# Side-chain swaps in a nanobody against a DUF7674 protein

The target is a DUF7674 domain-containing protein from Streptosporangiaceae, and the sequence used here may be just one domain of it. The site is a largely helical surface with adjoining loops, and the binder is a 117-residue nanobody.

Target sequence: MTYEDVVDRFVQEVPEFTSVWREHVADNGEVLPHVLFWHVTTFVLDAHERGDQKLVERCLDFLERALQSADVRVRELVGTSFVYSVGPWDSAVRDFIGTWPPLLREQAAHDGWQATEPRNKMR

Starting nanobody: EVQLVESGGGLVQPGGSLTLSCAASGFTVSRYHMAWYRQAPGKKRELVAFIFIPGVPTYMDSVKGRFTISRDNAKNSVYLQMNSLRAEDTAVYYCAAIDPRTGDASWGQGTLVTVSS

Predicted starting complex, target first:
């Protein structure tokens, strides 16, 4: 998995994302991988909110494999445009991130995710 | 209250340079994706440059190699360095703060850049 093929691989494995990809290309005239992977964030969060757990799992399984890429640009793409965009420091996503595969969850922890509610949010 | 104030626009000749600044208040720029958009008369607003929370930039091909987006967390500000300016870069430039989870954007008032001989 390389930076040059990661978007195509994602759309192939998650064909439900095709409409988002098509709109992105129509709006920008080109693929901008970091912007598109930020849209993967909103796509996954929306799927989670409507309870589409199989879609969420397929997306997260892909992103977990992408974090194992030998290409540092792929790992950076996932860590910055997806993981950081979820907002790991926010309690609203704390339980959701707790269900993530281990590399994604570890990346979220480096970015402020806490498995339990922080003391400063206690009443 | 979230506010974005752009500055640094002006009249410049083709091939010239300008630096746009975006001062943020009411929020911390390090927790938002930040972007510059532009709108020429009679055209829709278009993305110019996007900088993600940890500082990874992305650019439209039309400005790649000529424009540089940067963020200064200590000054709570974002910048757009524009070099090798062309007439087609003439537009009102807007700074945007974008909630990374919802995609909701807060916009500044804009700063005009005119590239003219």
């Amino acid at each position: 998995m390389t930076y040059e093929d990661v978007v195509d691989r994602f759309v192939q494995e998650v064909p439900e994302f095709t409409s988002v990809w098509r709109e992105h290309v129509a709006d920008n005239g080109e693929v901008l991988p970091h912007v598109l992977f930020w849209h993967v964030t909103t796509f996954v969060l929306d799927a989670h909110e409507r309870g589409d757990q199989k879609l969420v799992e397929r997306c997260l399984d892909f992103l977990e494999r992408a974090l194992q890429s030998a290409d540092v640009r792929v790992r950076e793409l996932v860590g910055t445009s997806f993981v950081y965009s979820v907002g790991p420091w926010d309690s609203a996503v704390r339980d959701f991130i707790g269900t993530w595969p281990p590399l994604l969850r570890e990346q979220a922890a480096h970015d402020g995710w806490q498995a339990t509610e922080p003391r400063n949010k206690m009443r | 209250e979230v506010q974005l104030v752009e500055s640094g626009g002006g009249l410049v000749q083709p091939g010239g340079s300008l630096t746009l600044s975006c001062a943020a208040s009411g929020f911390t720029v390090s927790r938002y994706h930040m972007a510059w958009y532009r709108q020429a008369p009679g055209k829709k607003r278009e993305l110019v440059a996007f900088i993600f929370i940890p500082g990874v930039p992305t650019y439209m091909d039309s400005v790649k190699g000529r424009f540089t987006i940067s963020r200064d967390n200590a000054k709570n500000s974002v910048y757009l360095q524009m070099n090798s300016l062309r007439a087609e870069d003439t537009a009102v430039y807007y700074c945007a703060a974008i909630d990374p989870r919802t995609g909701d954007a807060s916009w500044g008032q804009g700063t005009l850049v005119t590239v003219s001989s």

All structures and binding effects here are model predictions, and experiments might show otherwise. Numbering runs sequentially along each chain, not by an antibody scheme.

At the start, the binder's His33, Phe50, Phe52 and Ile98 gather around target Trp38. CDR2 also reaches target Thr80 and Tyr84, while Arg101 in CDR3 forms a salt bridge with target Asp90. Each round alters the baseline, meaning the best design so far.

## Round 1: T58I

T58I is predicted to leave the binder holding the target less tightly. The original Thr58, in CDR2, only grazes target Leu32 and Val35. Isoleucine might seem a natural partner for those greasy side chains, but the variant cannot be placed reliably on the target, so its contacts offer no explanation. Threonine stays.

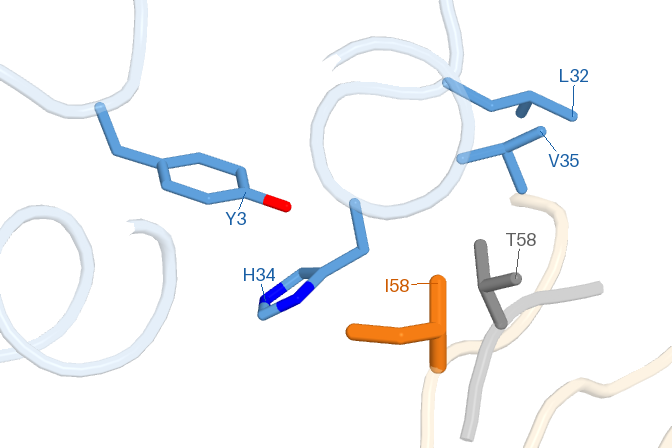
T58I near target Tyr3, Leu32, His34 and Val35, with the old side chain gray, the new one orange and target residues blue. Here and below, any dashes link polar atoms that lie close in one sampled model; a bond that most other predictions lack is treated as absent in the text.

## Round 2: R31S/I53L

The predicted affinity of the R31S/I53L variant comes out behind the baseline. Arg31 in CDR1 and Ile53 in CDR2 both lean on target Trp89, and Ile53 also meets target Tyr84. Shortening one and rebranching the other could loosen the fit against these rings, but the variant's position is uncertain and neither swap can be singled out. Both are dropped.

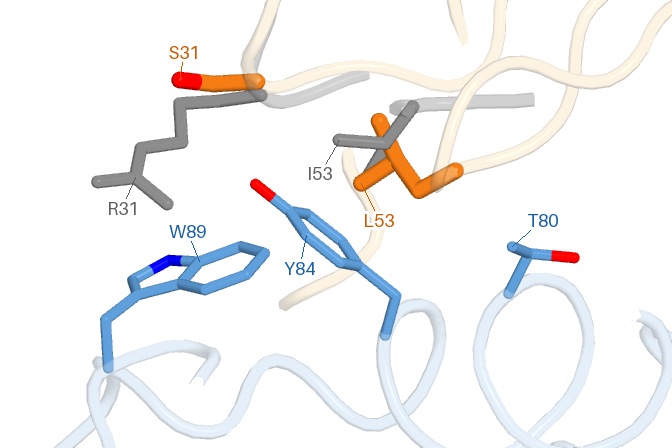
R31S/I53L laid onto the baseline's pose, with target Thr80, Tyr84 and Trp89.

## Round 3: P54N

Versus the baseline, P54N is expected to bind worse. Pro54 in CDR2 rests its compact ring against target Thr80 and Tyr84. Asparagine frees the backbone and projects a polar amide, but no trustworthy arrangement emerges to show where that amide goes. The starting design stands.

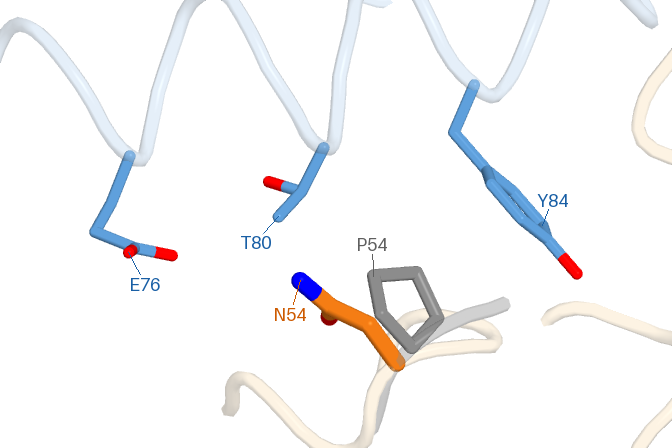
P54N beside target Glu76, Thr80 and Tyr84.

## Round 4: F50L

The computed binding call for F50L is a loss. Phe50 in CDR2 lies against target Val35 and Trp38. Leucine is still hydrophobic but lacks the broad, flat ring, whose coverage this version of the interface may need. That is a guess, since the variant has no dependable placement, and phenylalanine is retained.

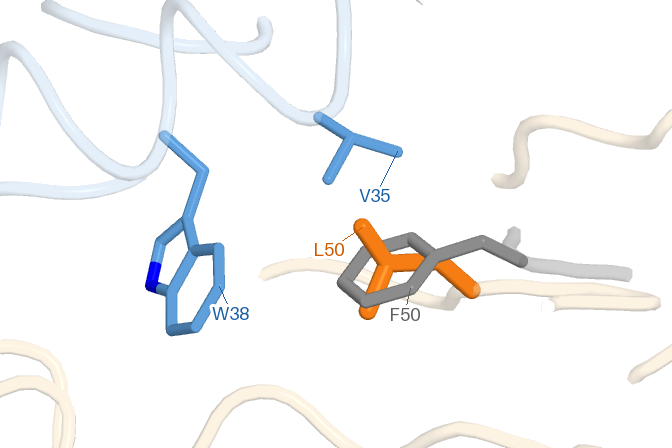
F50L with target Val35 and Trp38.

## Round 5: P54L

Owing to P54L, the modelled complex weakens. A larger hydrophobic side chain replaces the binder proline that meets target Thr80 and Tyr84, and the new contacts cannot be read with confidence. With polar asparagine and nonpolar leucine both losing, the problem could be limited room. The baseline is unchanged.

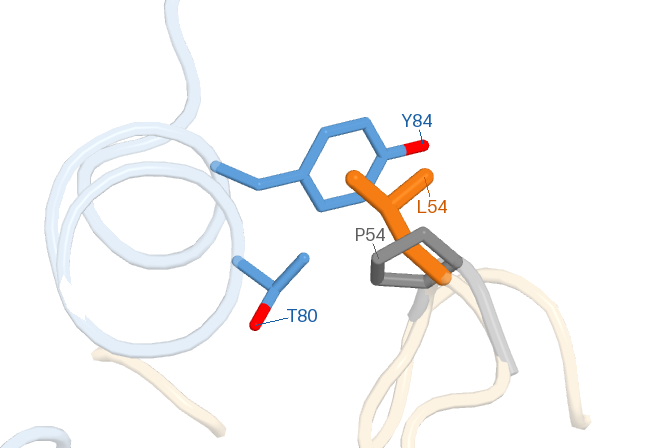
P54L next to target Thr80 and Tyr84.

## Round 6: P54S

P54S is predicted to leave the binder gripping the target far more tightly. Ser54 keeps proline's contacts with target Thr80 and Tyr84 and adds a hydrogen bond to the Thr80 backbone. Elsewhere, binder His33 gains a hydrogen bond to target Trp38 and framework Met60 settles against target Glu30 and Leu32, although binder Phe52 leaves target Ser81.

A small residue without proline's constraint may let the whole nanobody seat better, so the new bond at position 54 need not be the main cause. P54S enters the baseline.

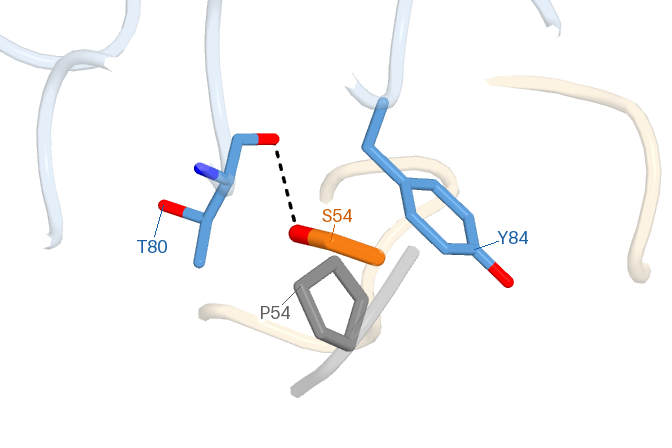
P54S next to target Thr80 and Tyr84.

## Round 7: R31N

Set against the new baseline, the computed affinity of R31N comes out far behind. Binder Arg31 lies along target Trp89, a common pairing of arginine with an aromatic ring. The shorter asparagine may fail to replace that contact, or its amide may suit the spot poorly. With no reliable placement, the size of the loss is unexplained. Arginine stays.

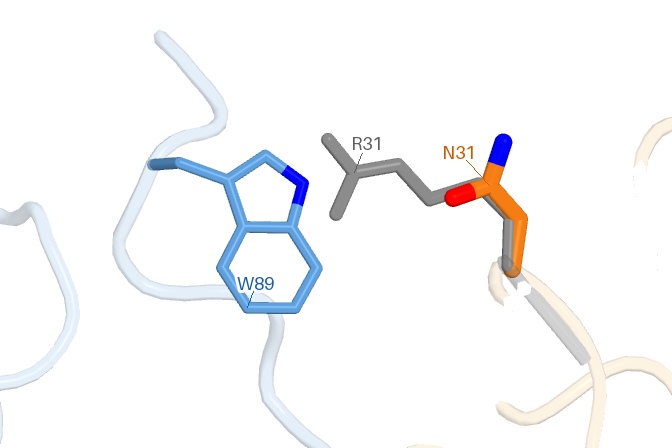
R31N laid onto the baseline's pose, beside target Trp89.

## Round 8: T58M/P100Y

Versus the baseline, T58M/P100Y is predicted to bind much worse. Binder Thr58 only skims target Leu32 and Val35, whereas Pro100 in CDR3 rests on target Ser85 and hydrogen-bonds through its backbone to target Trp38. Both swaps add bulk, but the variant's binding geometry is unresolved and the blame cannot be divided. Neither is kept.

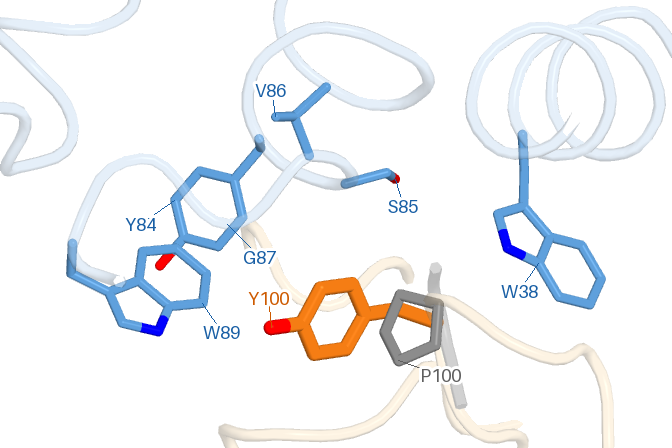
P100Y among target Trp38, Tyr84, Ser85, Gly87 and Trp89.

## Round 9: R101Q

The modelled binding call for R101Q is a large loss. Binder Arg101 contacts target Leu45 and pairs its positive charge with target Asp90. Glutamine is shorter and neutral, so it cannot form that salt bridge. This is a plausible cause, though there is no convincing model of the variant complex to check it against. Arg101 remains.

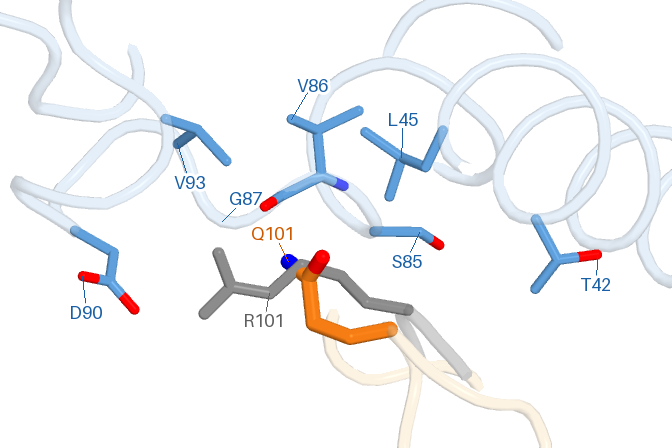
R101Q laid onto the baseline's pose, near target Leu45, Val86, Asp90 and Val93.

## Round 10: I98M

With I98M, the predicted complex strengthens. This CDR3 position contacts target Trp38 both before and after the swap. Methionine is unbranched and flexible, with a polarizable sulfur, and may mould itself better to the indole ring, though the contacts alone do not explain the gain. Binder Ser54 even loses its hydrogen bond to the backbone of target Thr80, which suggests that bond is dispensable. I98M joins P54S in the baseline.

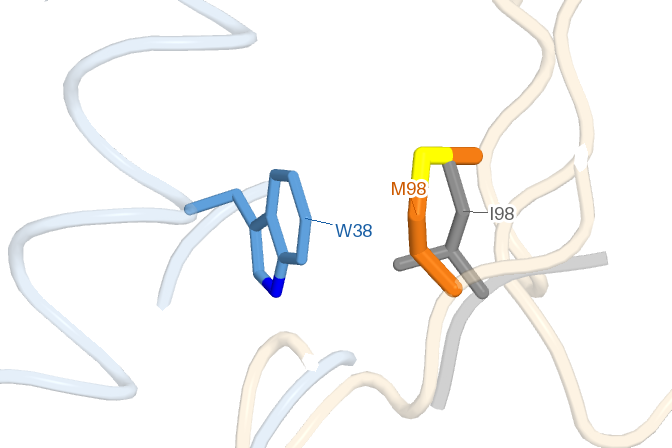
I98M against target Trp38.

## Round 11: T102Y

T102Y is expected to leave the binder holding on less tightly. Thr102 in CDR3 makes only glancing contact with target Thr42, and tyrosine merely brushes target Thr42 and Glu49. The large ring finds no firm seat, although that does not by itself account for a loss. The swap is dropped.

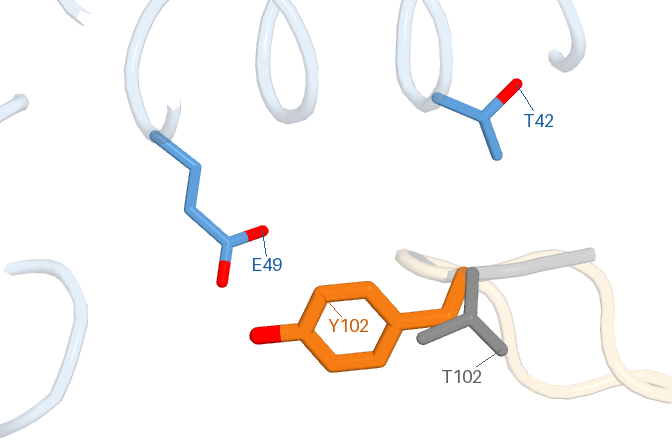
T102Y near target Thr42 and Glu49.

## Round 12: V56F/T58E

The predicted affinity of V56F/T58E comes out ahead of the baseline. In CDR2, Val56 rests on target Thr80, while its replacement Phe56 lies against target His34 and Glu76. Binder Thr58 hardly reaches target Val35, but Glu58 fits against target Leu32 and His34 and hydrogen-bonds to the backbone of His34 and Val35. Binder Phe52 meanwhile trades target Val35 for Ser81.

A carboxylate suits the exposed backbone amides near the start of a helix, and a phenyl ring is a good neighbour for histidine. Either or both could supply the gain, and the two swaps go forward together.

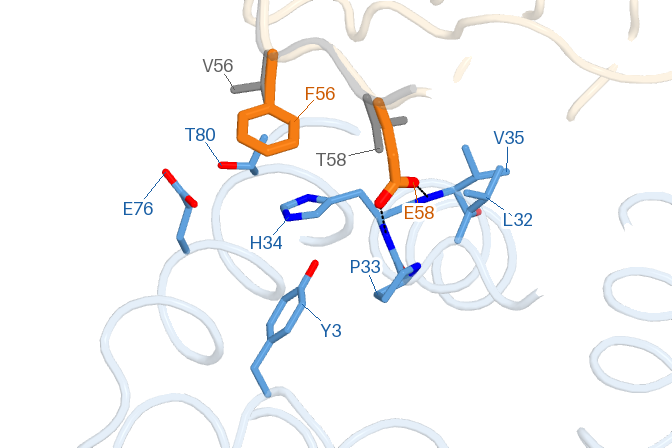
V56F/T58E with target Leu32, His34, Val35, Glu76 and Thr80.

## Round 13: F56H/R101Y

Compared with the baseline, F56H/R101Y is computed to bind far worse. A smaller, more polar ring replaces binder Phe56 beside target His34 and Glu76. The binder also gives up Arg101, which now spans target Leu45, Val86 and Val93 while bridging to Asp90. The lost charge is a suspect, given R101Q, but the variant cannot be positioned with confidence and histidine may contribute. Both swaps are discarded.

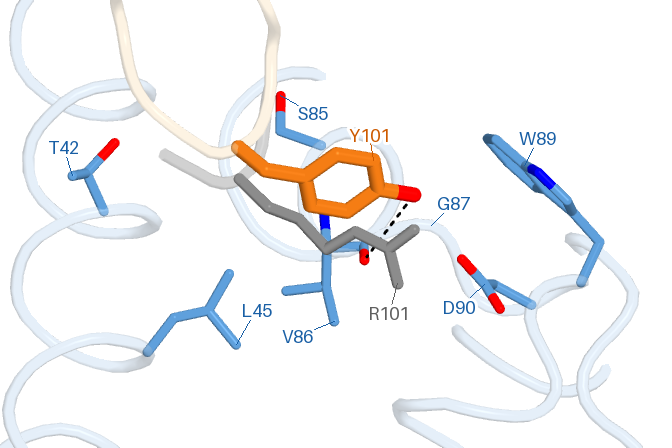
R101Y among target Leu45, Val86, Trp89 and Asp90.

## Round 14: P100Y/T102N

The predicted binding call for P100Y/T102N is a loss. Binder Tyr100 preserves proline's backbone hydrogen bond to target Trp38 and its contact with Ser85, and extends to target Gly87 and Trp89. However, binder Asn102 has no lasting partner where threonine grazed target Thr42, and the intervening Arg101 fits less snugly against target Asp90. The pair may unsettle this stretch of CDR3, and neither is carried forward.

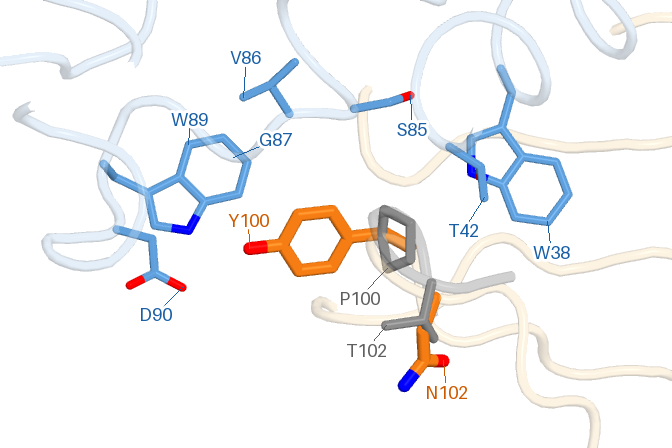
P100Y/T102N with target Trp38, Thr42, Ser85, Gly87, Trp89 and Asp90.

## Round 15: R31V

With R31V, the modelled complex stays about as strong as before. In this baseline, binder Arg31 only brushes target Trp89, and valine makes no persistent contact. There seems to be little left to lose, unlike in round 7, although both the replacement and the background differ. With no gain, arginine stays.

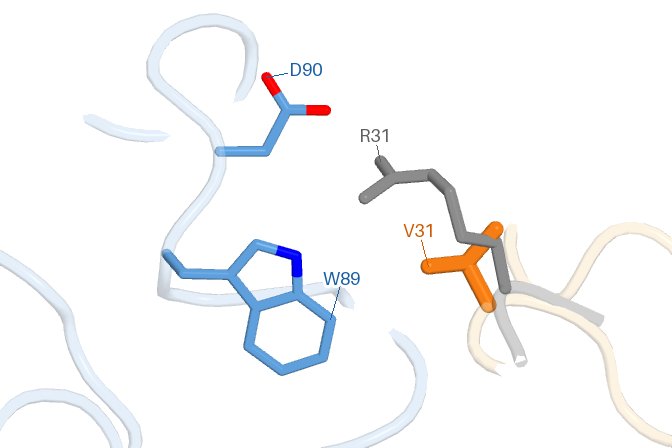
R31V near target Trp89 and Asp90.

## Round 16: I53F/Y59M

I53F/Y59M is predicted to leave the binder attached far less tightly. In CDR2, Phe53 retains isoleucine's contacts with target Tyr84 and Trp89 and adds Ser85. Binder Tyr59 lightly touches target Glu30 and Leu32, and methionine keeps only the latter. These modest changes do not explain so large a loss. Crowding at 53 or poorer loop support at 59 is conceivable, and both swaps are dropped.

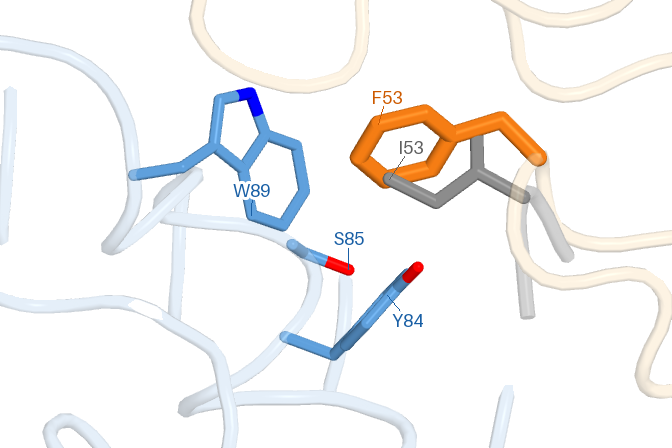
I53F against target Tyr84, Ser85 and Trp89.

## Round 17: R101S

The computed affinity of R101S falls behind the baseline. Binder Arg101 covers target Leu45, Val86 and Val93 and pairs with Asp90, whereas serine makes only faint contact with target Thr42, Leu45 and Ser85. Binder Phe52 regains target Val35, apparently too little to offset the lost reach and charge. The baseline holds.

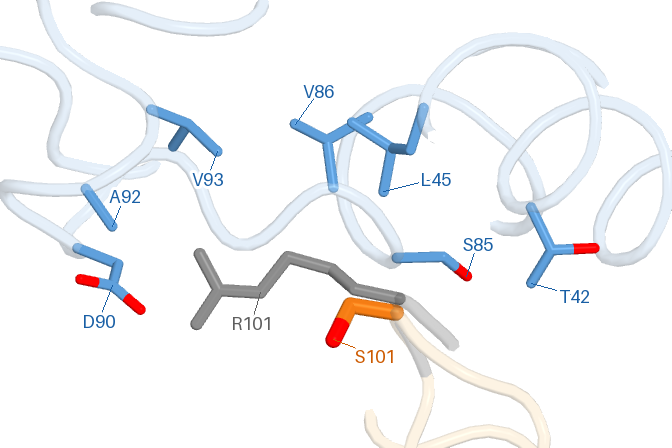
R101S among target Thr42, Leu45, Ser85, Asp90 and Val93.

## Round 18: R101M

Versus the baseline, R101M is expected to bind worse. Methionine mimics arginine's aliphatic stem and keeps target Leu45, but loses target Val86, Val93 and the Asp90 salt bridge. Binder Phe52 again picks up target Val35. A long, greasy side chain seems insufficient without the charged tip, so Arg101 is kept.

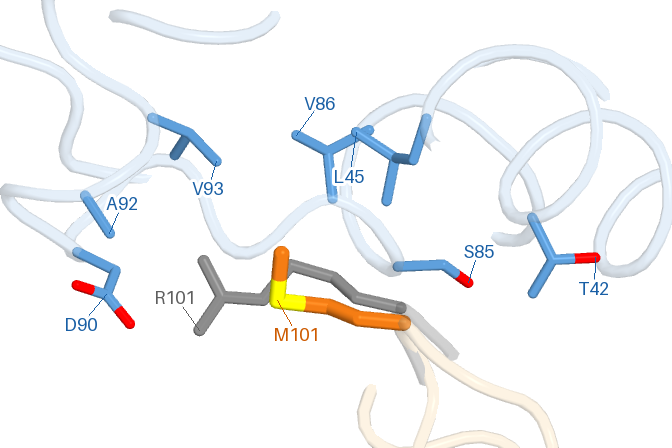
R101M among target Leu45, Val86, Asp90 and Val93.

## Round 19: F50L

The computed binding call for F50L on this baseline is essentially no change. Binder Leu50 keeps target Trp38 but lets go of Val35, which binder Phe52 takes up while leaving target Ser81. Binder Ser54 also recovers its hydrogen bond to the backbone of target Thr80. Such compensation, in an interface remodelled since round 4, may be why the same swap is now tolerated. It brings no advantage, so Phe50 stays.

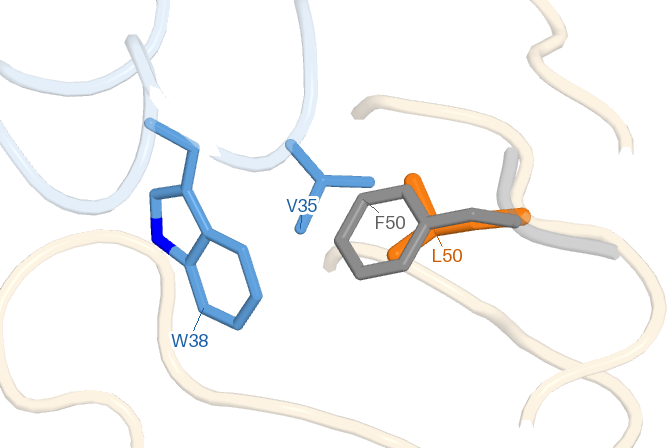
F50L with target Val35 and Trp38.

## The resulting design: P54S/V56F/T58E/I98M

The best design is the baseline set in round 12. It is predicted to bind far better than the starting nanobody, and its interface is modelled with confidence.

Final nanobody: EVQLVESGGGLVQPGGSLTLSCAASGFTVSRYHMAWYRQAPGKKRELVAFIFISGFPEYMDSVKGRFTISRDNAKNSVYLQMNSLRAEDTAVYYCAAMDPRTGDASWGQGTLVTVSS

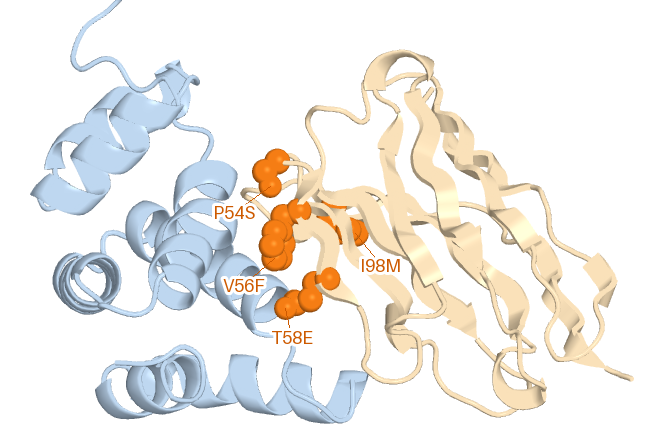
The whole final complex, with the target pale blue, the binder pale orange and the P54S/V56F/T58E/I98M side chains as orange spheres.

## What this target wants from a binder

The predictions favor an aromatic and hydrophobic cradle for target Trp38, built from binder His33, Phe50, Phe52 and Met98, with a backbone hydrogen bond from Pro100. Methionine is preferred to isoleucine at 98, and leucine at 50 is tolerated only in the later background. The framework extends the interface, with Lys44 meeting target Ala26 and Asp27, and Met60 and Asp61 lying against target Glu30, despite Asp61's like charge.

Along CDR2, they favor keeping Ile53 against target Tyr84 and Trp89, and a small serine at 54 over proline, asparagine or leucine. Phe56 and Glu58 are supported as a pair, offering a ring to target His34 and a carboxylate to the backbone of His34 and Val35. In CDR3, arginine is preferred to every replacement tried at 101, probably because it both covers target Leu45, Val86 and Val93 and complements the charge of Asp90.

The predictions argue against removing that positive charge, and against asparagine at binder position 31, isoleucine at 58 or tyrosine at 102. Large rings at 53 and 100 also deserve caution, although they appear only alongside other swaps: variants carrying them can touch more of the target and still be predicted to bind worse.